Scientist: A lone phenylalanine stands out in this site, near the end of a helix in the DUF3189 domain-containing protein from Caldanaerobius. We start from a 76-residue minibinder.

Target: MKIIYTSYHGTYSSLLMAILHVYKWRSLPEYSKIFPIPLFCELSYGDLLYIGMDDKLDEIYVLGCRRLHDNIKNSLLGVQKIFKLDYDRLVFVDTQNLEDKIDMFVMKLIHLGIGKEMFKRYLYNKFREKLKNGEAYDYNL

Starting binder: MRRTSRLEELVRRFFSGGNSPVGRHLLIVLLIAARILGLPEDELGSILERFRDSLKSGEDREYVRDLFKSIEEVED

Computed backbone of the complex, before any changes:
């Protein structure tokens, strides 16, 4: 199976959820133990990133899709139907609802190069707290 | 990287620019088809040809037309 985690930027909630999936983590480690996370908060629209495989050999990807999540999903399902491609299931996991308005603003500052490390640490710790509060789920379980 | 540039050029020819909402959408679809679905480069051209043919007439015409219209509405 091929699993694509998607969000507007593809590089915050989607990337962290994909990492949790690949490594079978139930929580995120402290920022200092995992930093630097390659491309964390640095991917943008149209960037497709392979993260790894899970225990079932499912391939795990991340994609920044802006507002086109449903459109991309429908196009690829159409391609599979038209070309009669029926070997691997392609699954999209939209993580955008895990990102609030503050997160989106902070991501914009990071992309402009403003306070990069401080804001990455802020976003990472904020998501780590969301996991503790049950506001994000591990799809691998 | 060079494959991405070739795909970008194809989309630009087909939809009058890779920067349009439909053009950007097709670049992502082609990227996923190439890297995830493992379709060879000559079959990627077939994806574009079938989308174009569906817009003119065909079994999937209304589906493809509605999809492209919704892409343009989202990006506006």
């Amino acid at each position: 199976m091929k699993i694509i985690y998607t969000s507007y930027h593809g590089t915050y909630s989607s990337l962290l959820m994909a990492i949790l999936h690949v490594y079978k983590w139930r929580s995120l480690p402290e920022y200092s133990k995992i930093f630097p996370i390659p491309l964390f908060c640095e991917l943008s629209y149209g960037d497709l990133l392979y993260i790894g495989m899970d225990d079932k050999l499912d391939e795990i990807y991340v994609l920044g899709c802006r507002r086109l999540h449903d459109n991309i999903k429908n196009s690829l399902l159409g391609v599979q139907k038209i070309f009669k491609l029926d070997y691997d299931r392609l699954v999209f996991v939209d993580t955008q609802n895990l990102e609030d308005k503050i997160d989106m603003f902070v991501m914009k500052l990071i992309h402009l190069g403003i306070g990069k490390e401080m804001f990455k640490r802020y976003l990472y710790n904020k998501f780590r707290e969301k996991l503790k509060n049950g506001e994000a789920y591990d799809y691998n379980l | 990287m060079r494959r991405t540039s070739r795909l970008e050029e194809l989309v630009r020819r087909f939809f009058s620019g890779g920067n349009s909402p439909v053009g950007r959408h097709l670049l992502i679809v082609l990227l996923i088809a190439a890297r995830i679905l493992g379709l060879p480069e000559d079959e990627l051209g077939s994806i574009l040809e079938r989308f174009r043919d569906s817009l003119k007439s065909g079994e999937d015409r209304e589906y493809v037309r509605d999809l492209f219209k919704s892409i343009e509405e989202v990006e506006d």

Colleague: That residue is the target's F83. Every structure here, and every gain, loss or tie in affinity, is computed rather than measured. The starting binder has no reliable placement on the target.

Scientist: What comes of the first round's binder replacements, H25->F/L37->F/S70->N?

Colleague: They are expected to enhance affinity and become the running best. The binder now settles into place, its second helix laying F25 against target N71 and I72, and F37 against target Q80 and L85. N70 makes no lasting contact. The rings plausibly bury more greasy surface, though the replacements share the credit.

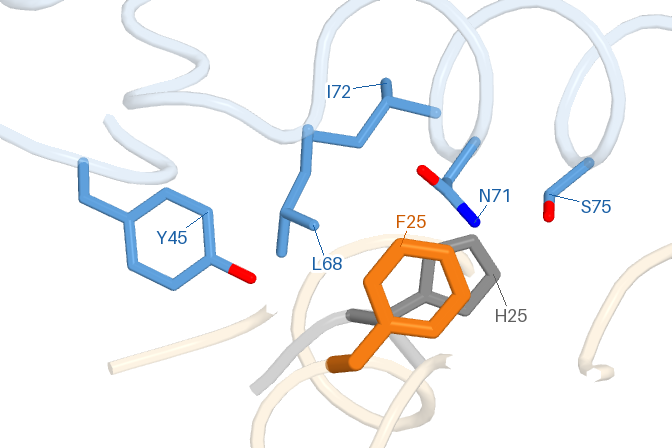
H25->F near target N71 and I72, with the old side chain gray, the new one orange and target residues blue. Throughout, dashed lines are the polar contacts of just the one model drawn; only those that persist from model to model count as bonds in the text.

Scientist: What about F37->L/F51->L/D60->E?

Colleague: Predicted affinity stays about level, so the running best stands. L37 still meets target Q80 and L85, but position 51 leaves target F83, and position 60 stops grazing target I82. The binder shifts, and new contacts, including a hydrogen bond from its R24 to the backbone of target Y45, may compensate.

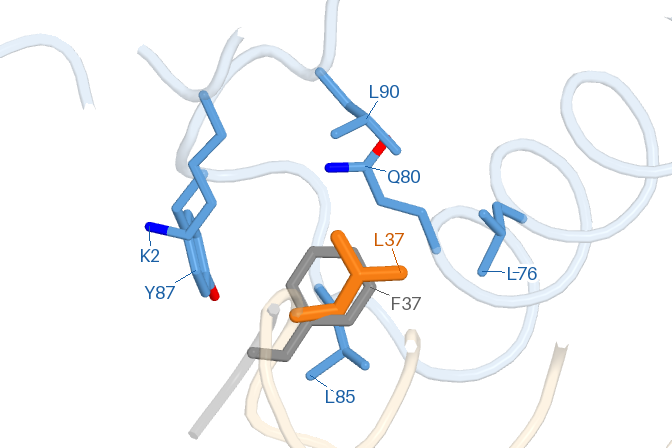
F37->L beside target Q80, L85 and L90.

Scientist: And F37->L/F51->A/K69->R?

Colleague: No real change in affinity is expected, and nothing is kept. L37 holds the same partners, A51 loses target F83, and position 69 stays out of contact. Apparently neither 37 nor 51 strictly needs a ring.

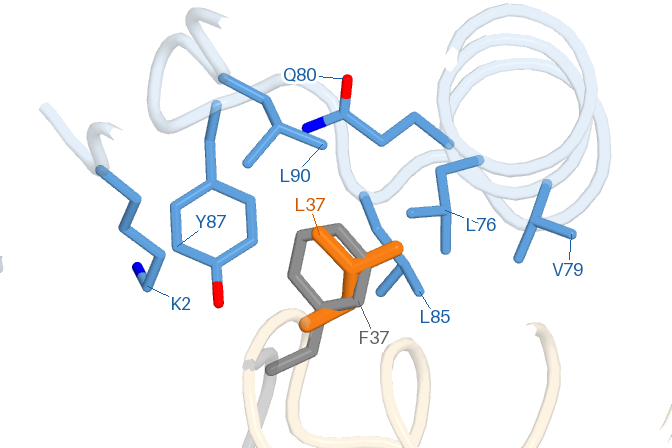
F37->L among target V79, Q80 and L85.

Scientist: How does Y63->L/I71->M/E75->N fare?

Colleague: It should leave affinity much as it is, so we keep the running best. Position 63 trades target G78 for I82, while 71 and 75 give up faint contacts with target N71 and Y45. Hydrogen bonds appear elsewhere, to target K2 and N71, without a net benefit.

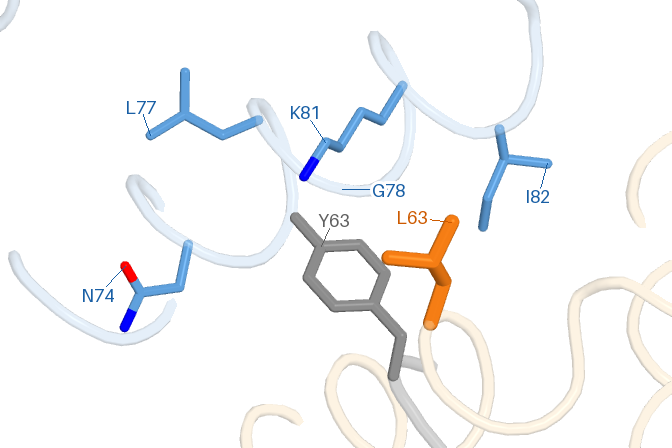
Y63->L near target G78 and I82.

Scientist: Next is R35->L/D60->R/Y63->N.

Colleague: That is expected to reduce affinity sharply, and the binder loses its defined placement. In the running best, R35 rests on target L48 and hydrogen-bonds to its backbone, D60 brushes target I82, and Y63 covers target G78. Leucine's side chain cannot make that bond, which is one possible cause.

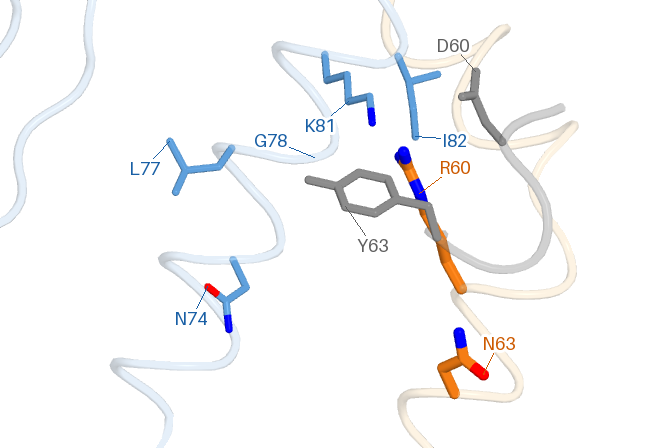
Y63->N and D60->R near target G78 and I82, with the variant laid onto the earlier design's pose.

Scientist: What happens with R35->L/I36->K/V74->L?

Colleague: A large drop in affinity is predicted, with no dependable pose. Besides losing R35, this changes V74, which touches target L68, and I36, which nestles among target K2, I4, L48 and Y61. Lysine would put a positive charge into that mostly nonpolar pocket beside another lysine, probably a poor match.

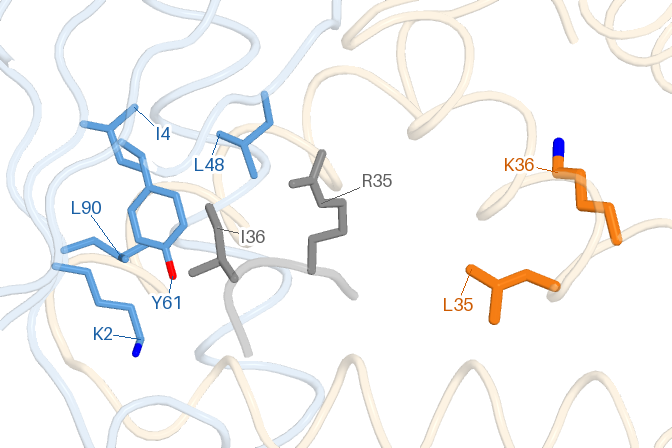
I36->K and R35->L by target K2, I4, L48 and Y61, with the variant overlaid on the earlier design's pose.

Scientist: And F25->Y/I32->F/I47->E?

Colleague: We expect reduced affinity, and the placement becomes uncertain. F25 lies against target N71 and I72, I32 fits among target L48, L63 and L76, and I47 leans on target F83. A ring at 32 may crowd those leucines, and glutamate brings charge to a greasy contact.

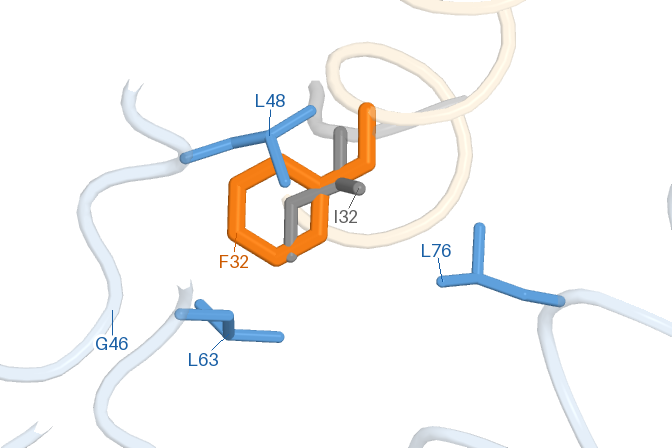
I32->F among target L48, L63 and L76.

Scientist: What does I71->K/E75->N do?

Colleague: It is expected to reduce affinity, leaving no trustworthy pose. The original residues only skim target N71 and Y45, so contacts explain little. E75->N was tolerated earlier, which casts some suspicion on the lysine.

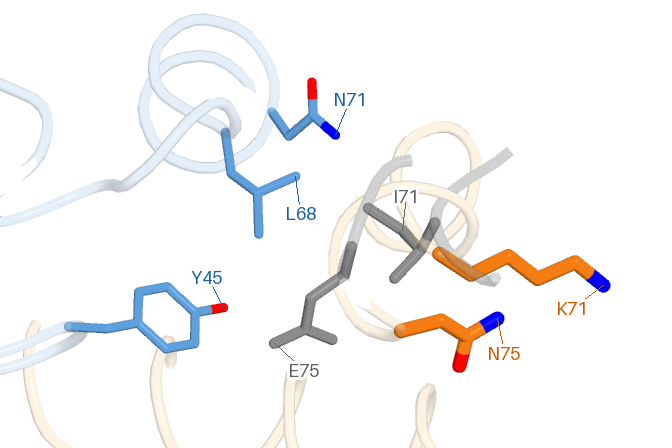
I71->K and E75->N near target Y45, L68 and N71.

Scientist: How about L39->D/I47->L?

Colleague: Predicted affinity falls, and the binder finds no settled position. Its loop residue L39 lightly touches target L85, and I47 meets target F83. Aspartate may be unwelcome by that nonpolar patch, or leucine's different branching may fit less well.

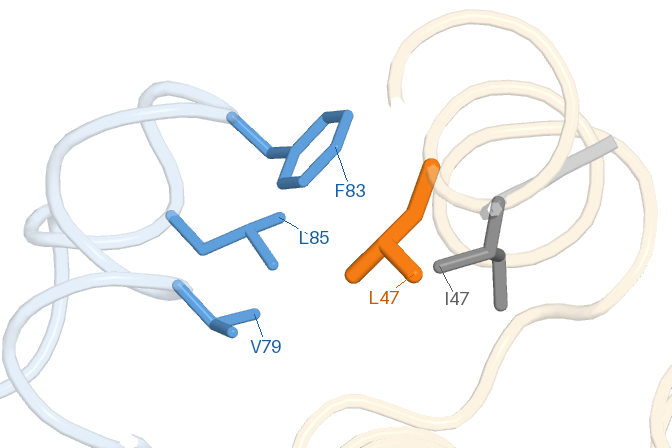
I47->L beside target V79, F83 and L85.

Scientist: Then R24->L/I28->F/L67->S?

Colleague: These are expected to reduce affinity, and no clear pose emerges. R24 and I28 both contact target Y45, with I28 also over G46, while L67 lies along target N74 and S75. Serine would cover less of that helix, and a ring at 28 may be too bulky.

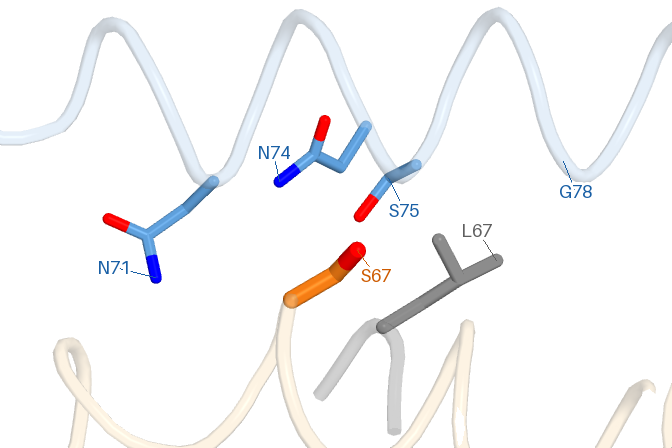
L67->S facing target N74, S75 and G78.

Scientist: What about L67->F alone?

Colleague: It is expected to enhance affinity and becomes the running best. Where leucine reached target N74 and S75, phenylalanine spans S75, G78, V79 and I82. Glycine has no side chain, so it likely leaves a hollow that a flat ring can fill. Binder A33, L39 and F51 also gain contacts with target V79, F83 and I82, respectively. Here the credit belongs to a single replacement.

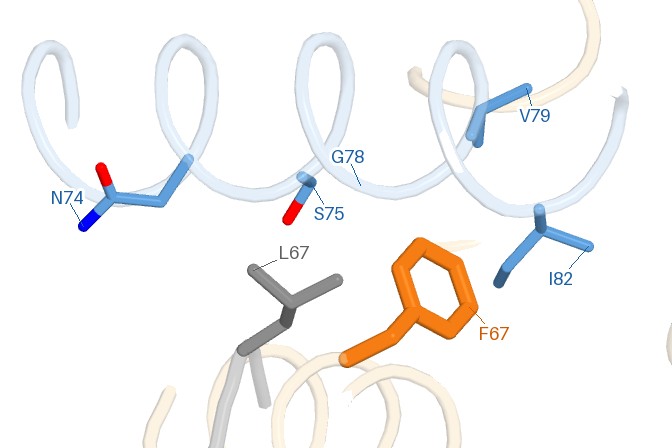
L67->F against target S75, G78, V79 and I82.

Scientist: And I36->Y/L48->M/F67->M?

Colleague: Affinity is expected to drop steeply, and the pose is no longer reliable. This alters the residue in the pocket by target I4 and Y61, binder L48 against target I82 and F83, and the ring over target G78. Losing that ring plausibly hurts, but the other replacements may too.

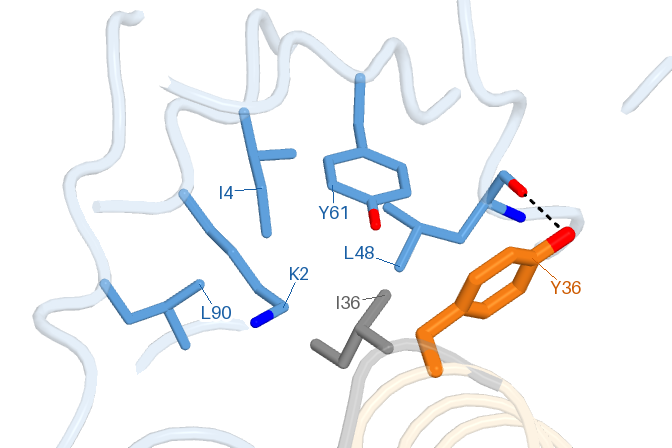
I36->Y among target K2, I4, L48 and Y61.

Scientist: What is the result of I36->L/Y63->E?

Colleague: The pair is expected to enhance affinity, giving a new running best. L36 keeps target K2, I4, L48 and Y61, reaches L90 as well, and forms a backbone hydrogen bond to K2. E63 only grazes target K81 and I82, where tyrosine rested on I82. Better pocket filling or attraction to K81 could each contribute.

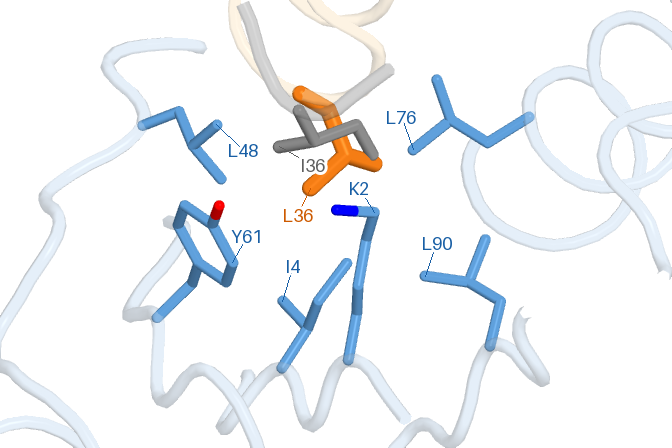
I36->L among target K2, I4, Y61 and L90.

Scientist: How do L36->W/F37->Y/F51->M compare?

Colleague: Expected affinity is essentially unchanged, so they are not kept. W36 adds target L76 but loses the backbone bond to K2. Y37 hydrogen-bonds to target Q80 and D88 while giving up V79 and L90, and M51 retains target I82. The gains and losses seem to cancel, and the pocket can apparently accept a large ring.

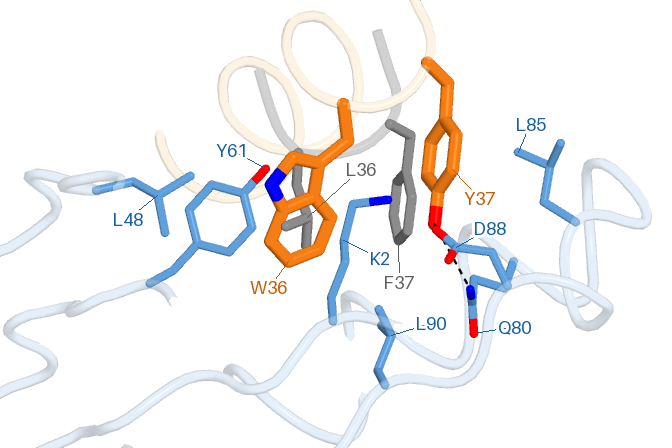
L36->W and F37->Y near target K2, Y61, Q80 and D88.

Scientist: And V29->I/R35->F/F37->Y?

Colleague: They are expected to reduce affinity greatly, with no convincing placement. V29 sits against target S75, R35 against target L48, and F37 among target V79, Q80, L85 and L90. Since Y37 was just tolerated, extra bulk at 29 or losing the arginine seems the likelier cause.

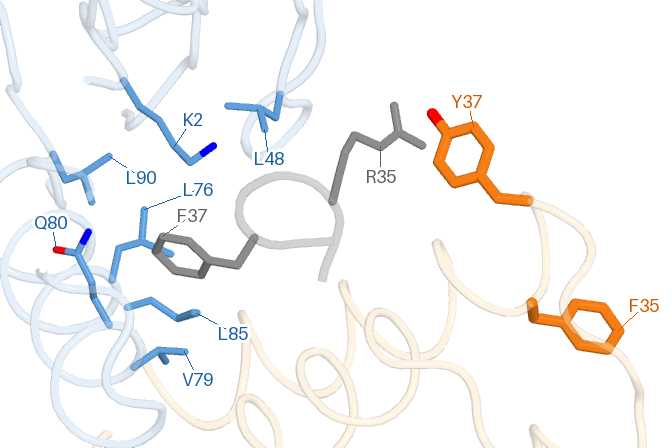
F37->Y and R35->F near target L48, Q80 and L85, with the variant superimposed on the earlier design's pose.

Scientist: What of F25->W/L44->V/I47->T?

Colleague: A large loss of affinity is predicted, although the binder stays in place. W25 keeps target L68 and I72 but loses N71, and binder I28 leaves target Y45. V44 and T47 still touch target F83, though these smaller side chains, one of them polar, probably cover it less well.

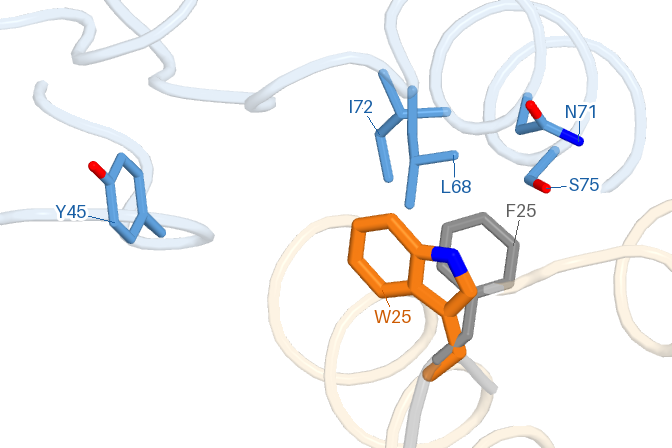
F25->W beside target L68, N71 and I72.

Scientist: And I32->Y/L36->M?

Colleague: This is expected to reduce affinity substantially. Y32 keeps its partners, adds target I72 and hydrogen-bonds to the backbone of target G46, while M36 adds target L76. Yet binder F25, I28 and A33 lose target L68, Y45 and V79, respectively. The ring may wedge the helix out of its best fit, so new contacts need not mean a better design.

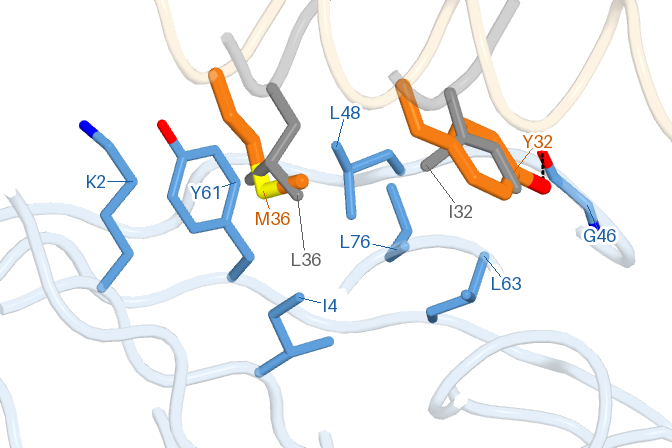
L36->M and I32->Y among target G46, L48, L63 and L76.

Scientist: What comes of I28->V/E43->Q/E73->A?

Colleague: They are expected to enhance affinity and are carried forward. V28 still meets target Y45, and Q43 rests on target F83, where glutamate had no stable contact. A73 skims target N71 as its predecessor did, and binder R35 leaves target L48. A neutral residue may suit the F83 ring better, though no replacement is isolated.

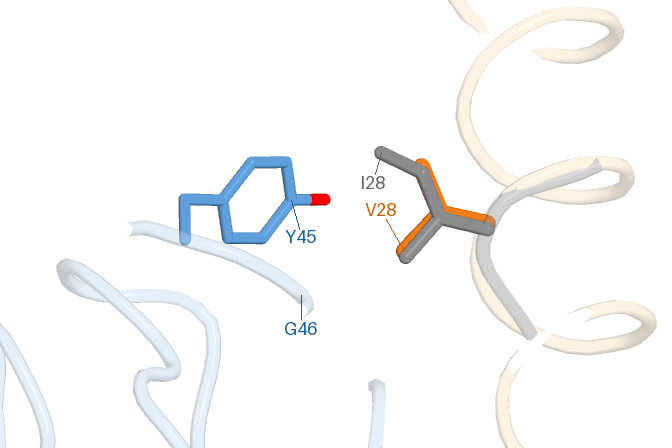
I28->V next to target Y45 and G46.

Scientist: Which design is best overall?

Colleague: That one, with a confidently modelled interface and far higher predicted affinity than the start. It carries H25->F/I28->V/I36->L/L37->F/E43->Q/Y63->E/L67->F/S70->N/E73->A.

Final binder: MRRTSRLEELVRRFFSGGNSPVGRFLLVVLLIAARLFGLPEDQLGSILERFRDSLKSGEDREEVRDFFKNIEAVED

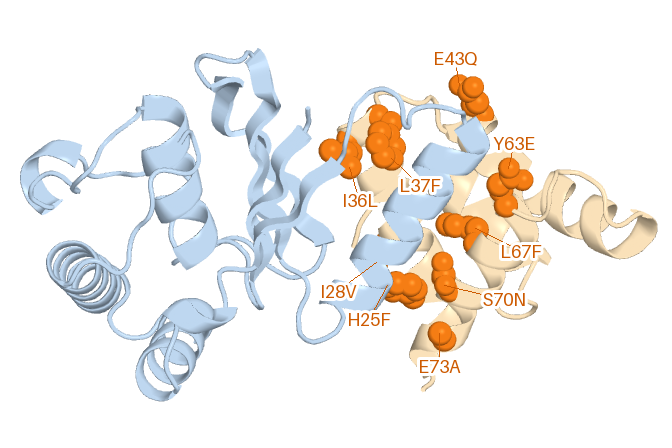
The final complex, with the target pale blue, the binder pale orange and side chains that differ from the start as orange spheres.

Scientist: So what does this target want from a binder?

Colleague: The predictions favor a broad, mostly nonpolar face. On the binder's second helix, that means phenylalanine at 25 by target I72, compact side chains at 28, 29 and 33, and isoleucine at 32 against target L63 and L76. Position 36 suits a hydrophobic residue such as leucine in the pocket of target I4, L48 and Y61, while 37 accepts phenylalanine, leucine or tyrosine near target L85.

Binder L39, Q43, L44 and I47 surround target F83 with uncharged side chains. The best-supported single choice is phenylalanine at 67, over target G78 and V79, with binder V64 and E63 nearby at target I82.

The predictions argue against rings at 32, charge at 36, 39 or 47, smaller residues at 44 or 67, and replacing R35, even though its contact fades in the final model. Those warnings come from combined replacements, so each is tentative. Added hydrogen bonds are no guarantee of improvement, and the predictions mainly favor side chains that fit the greasy surface without crowding it.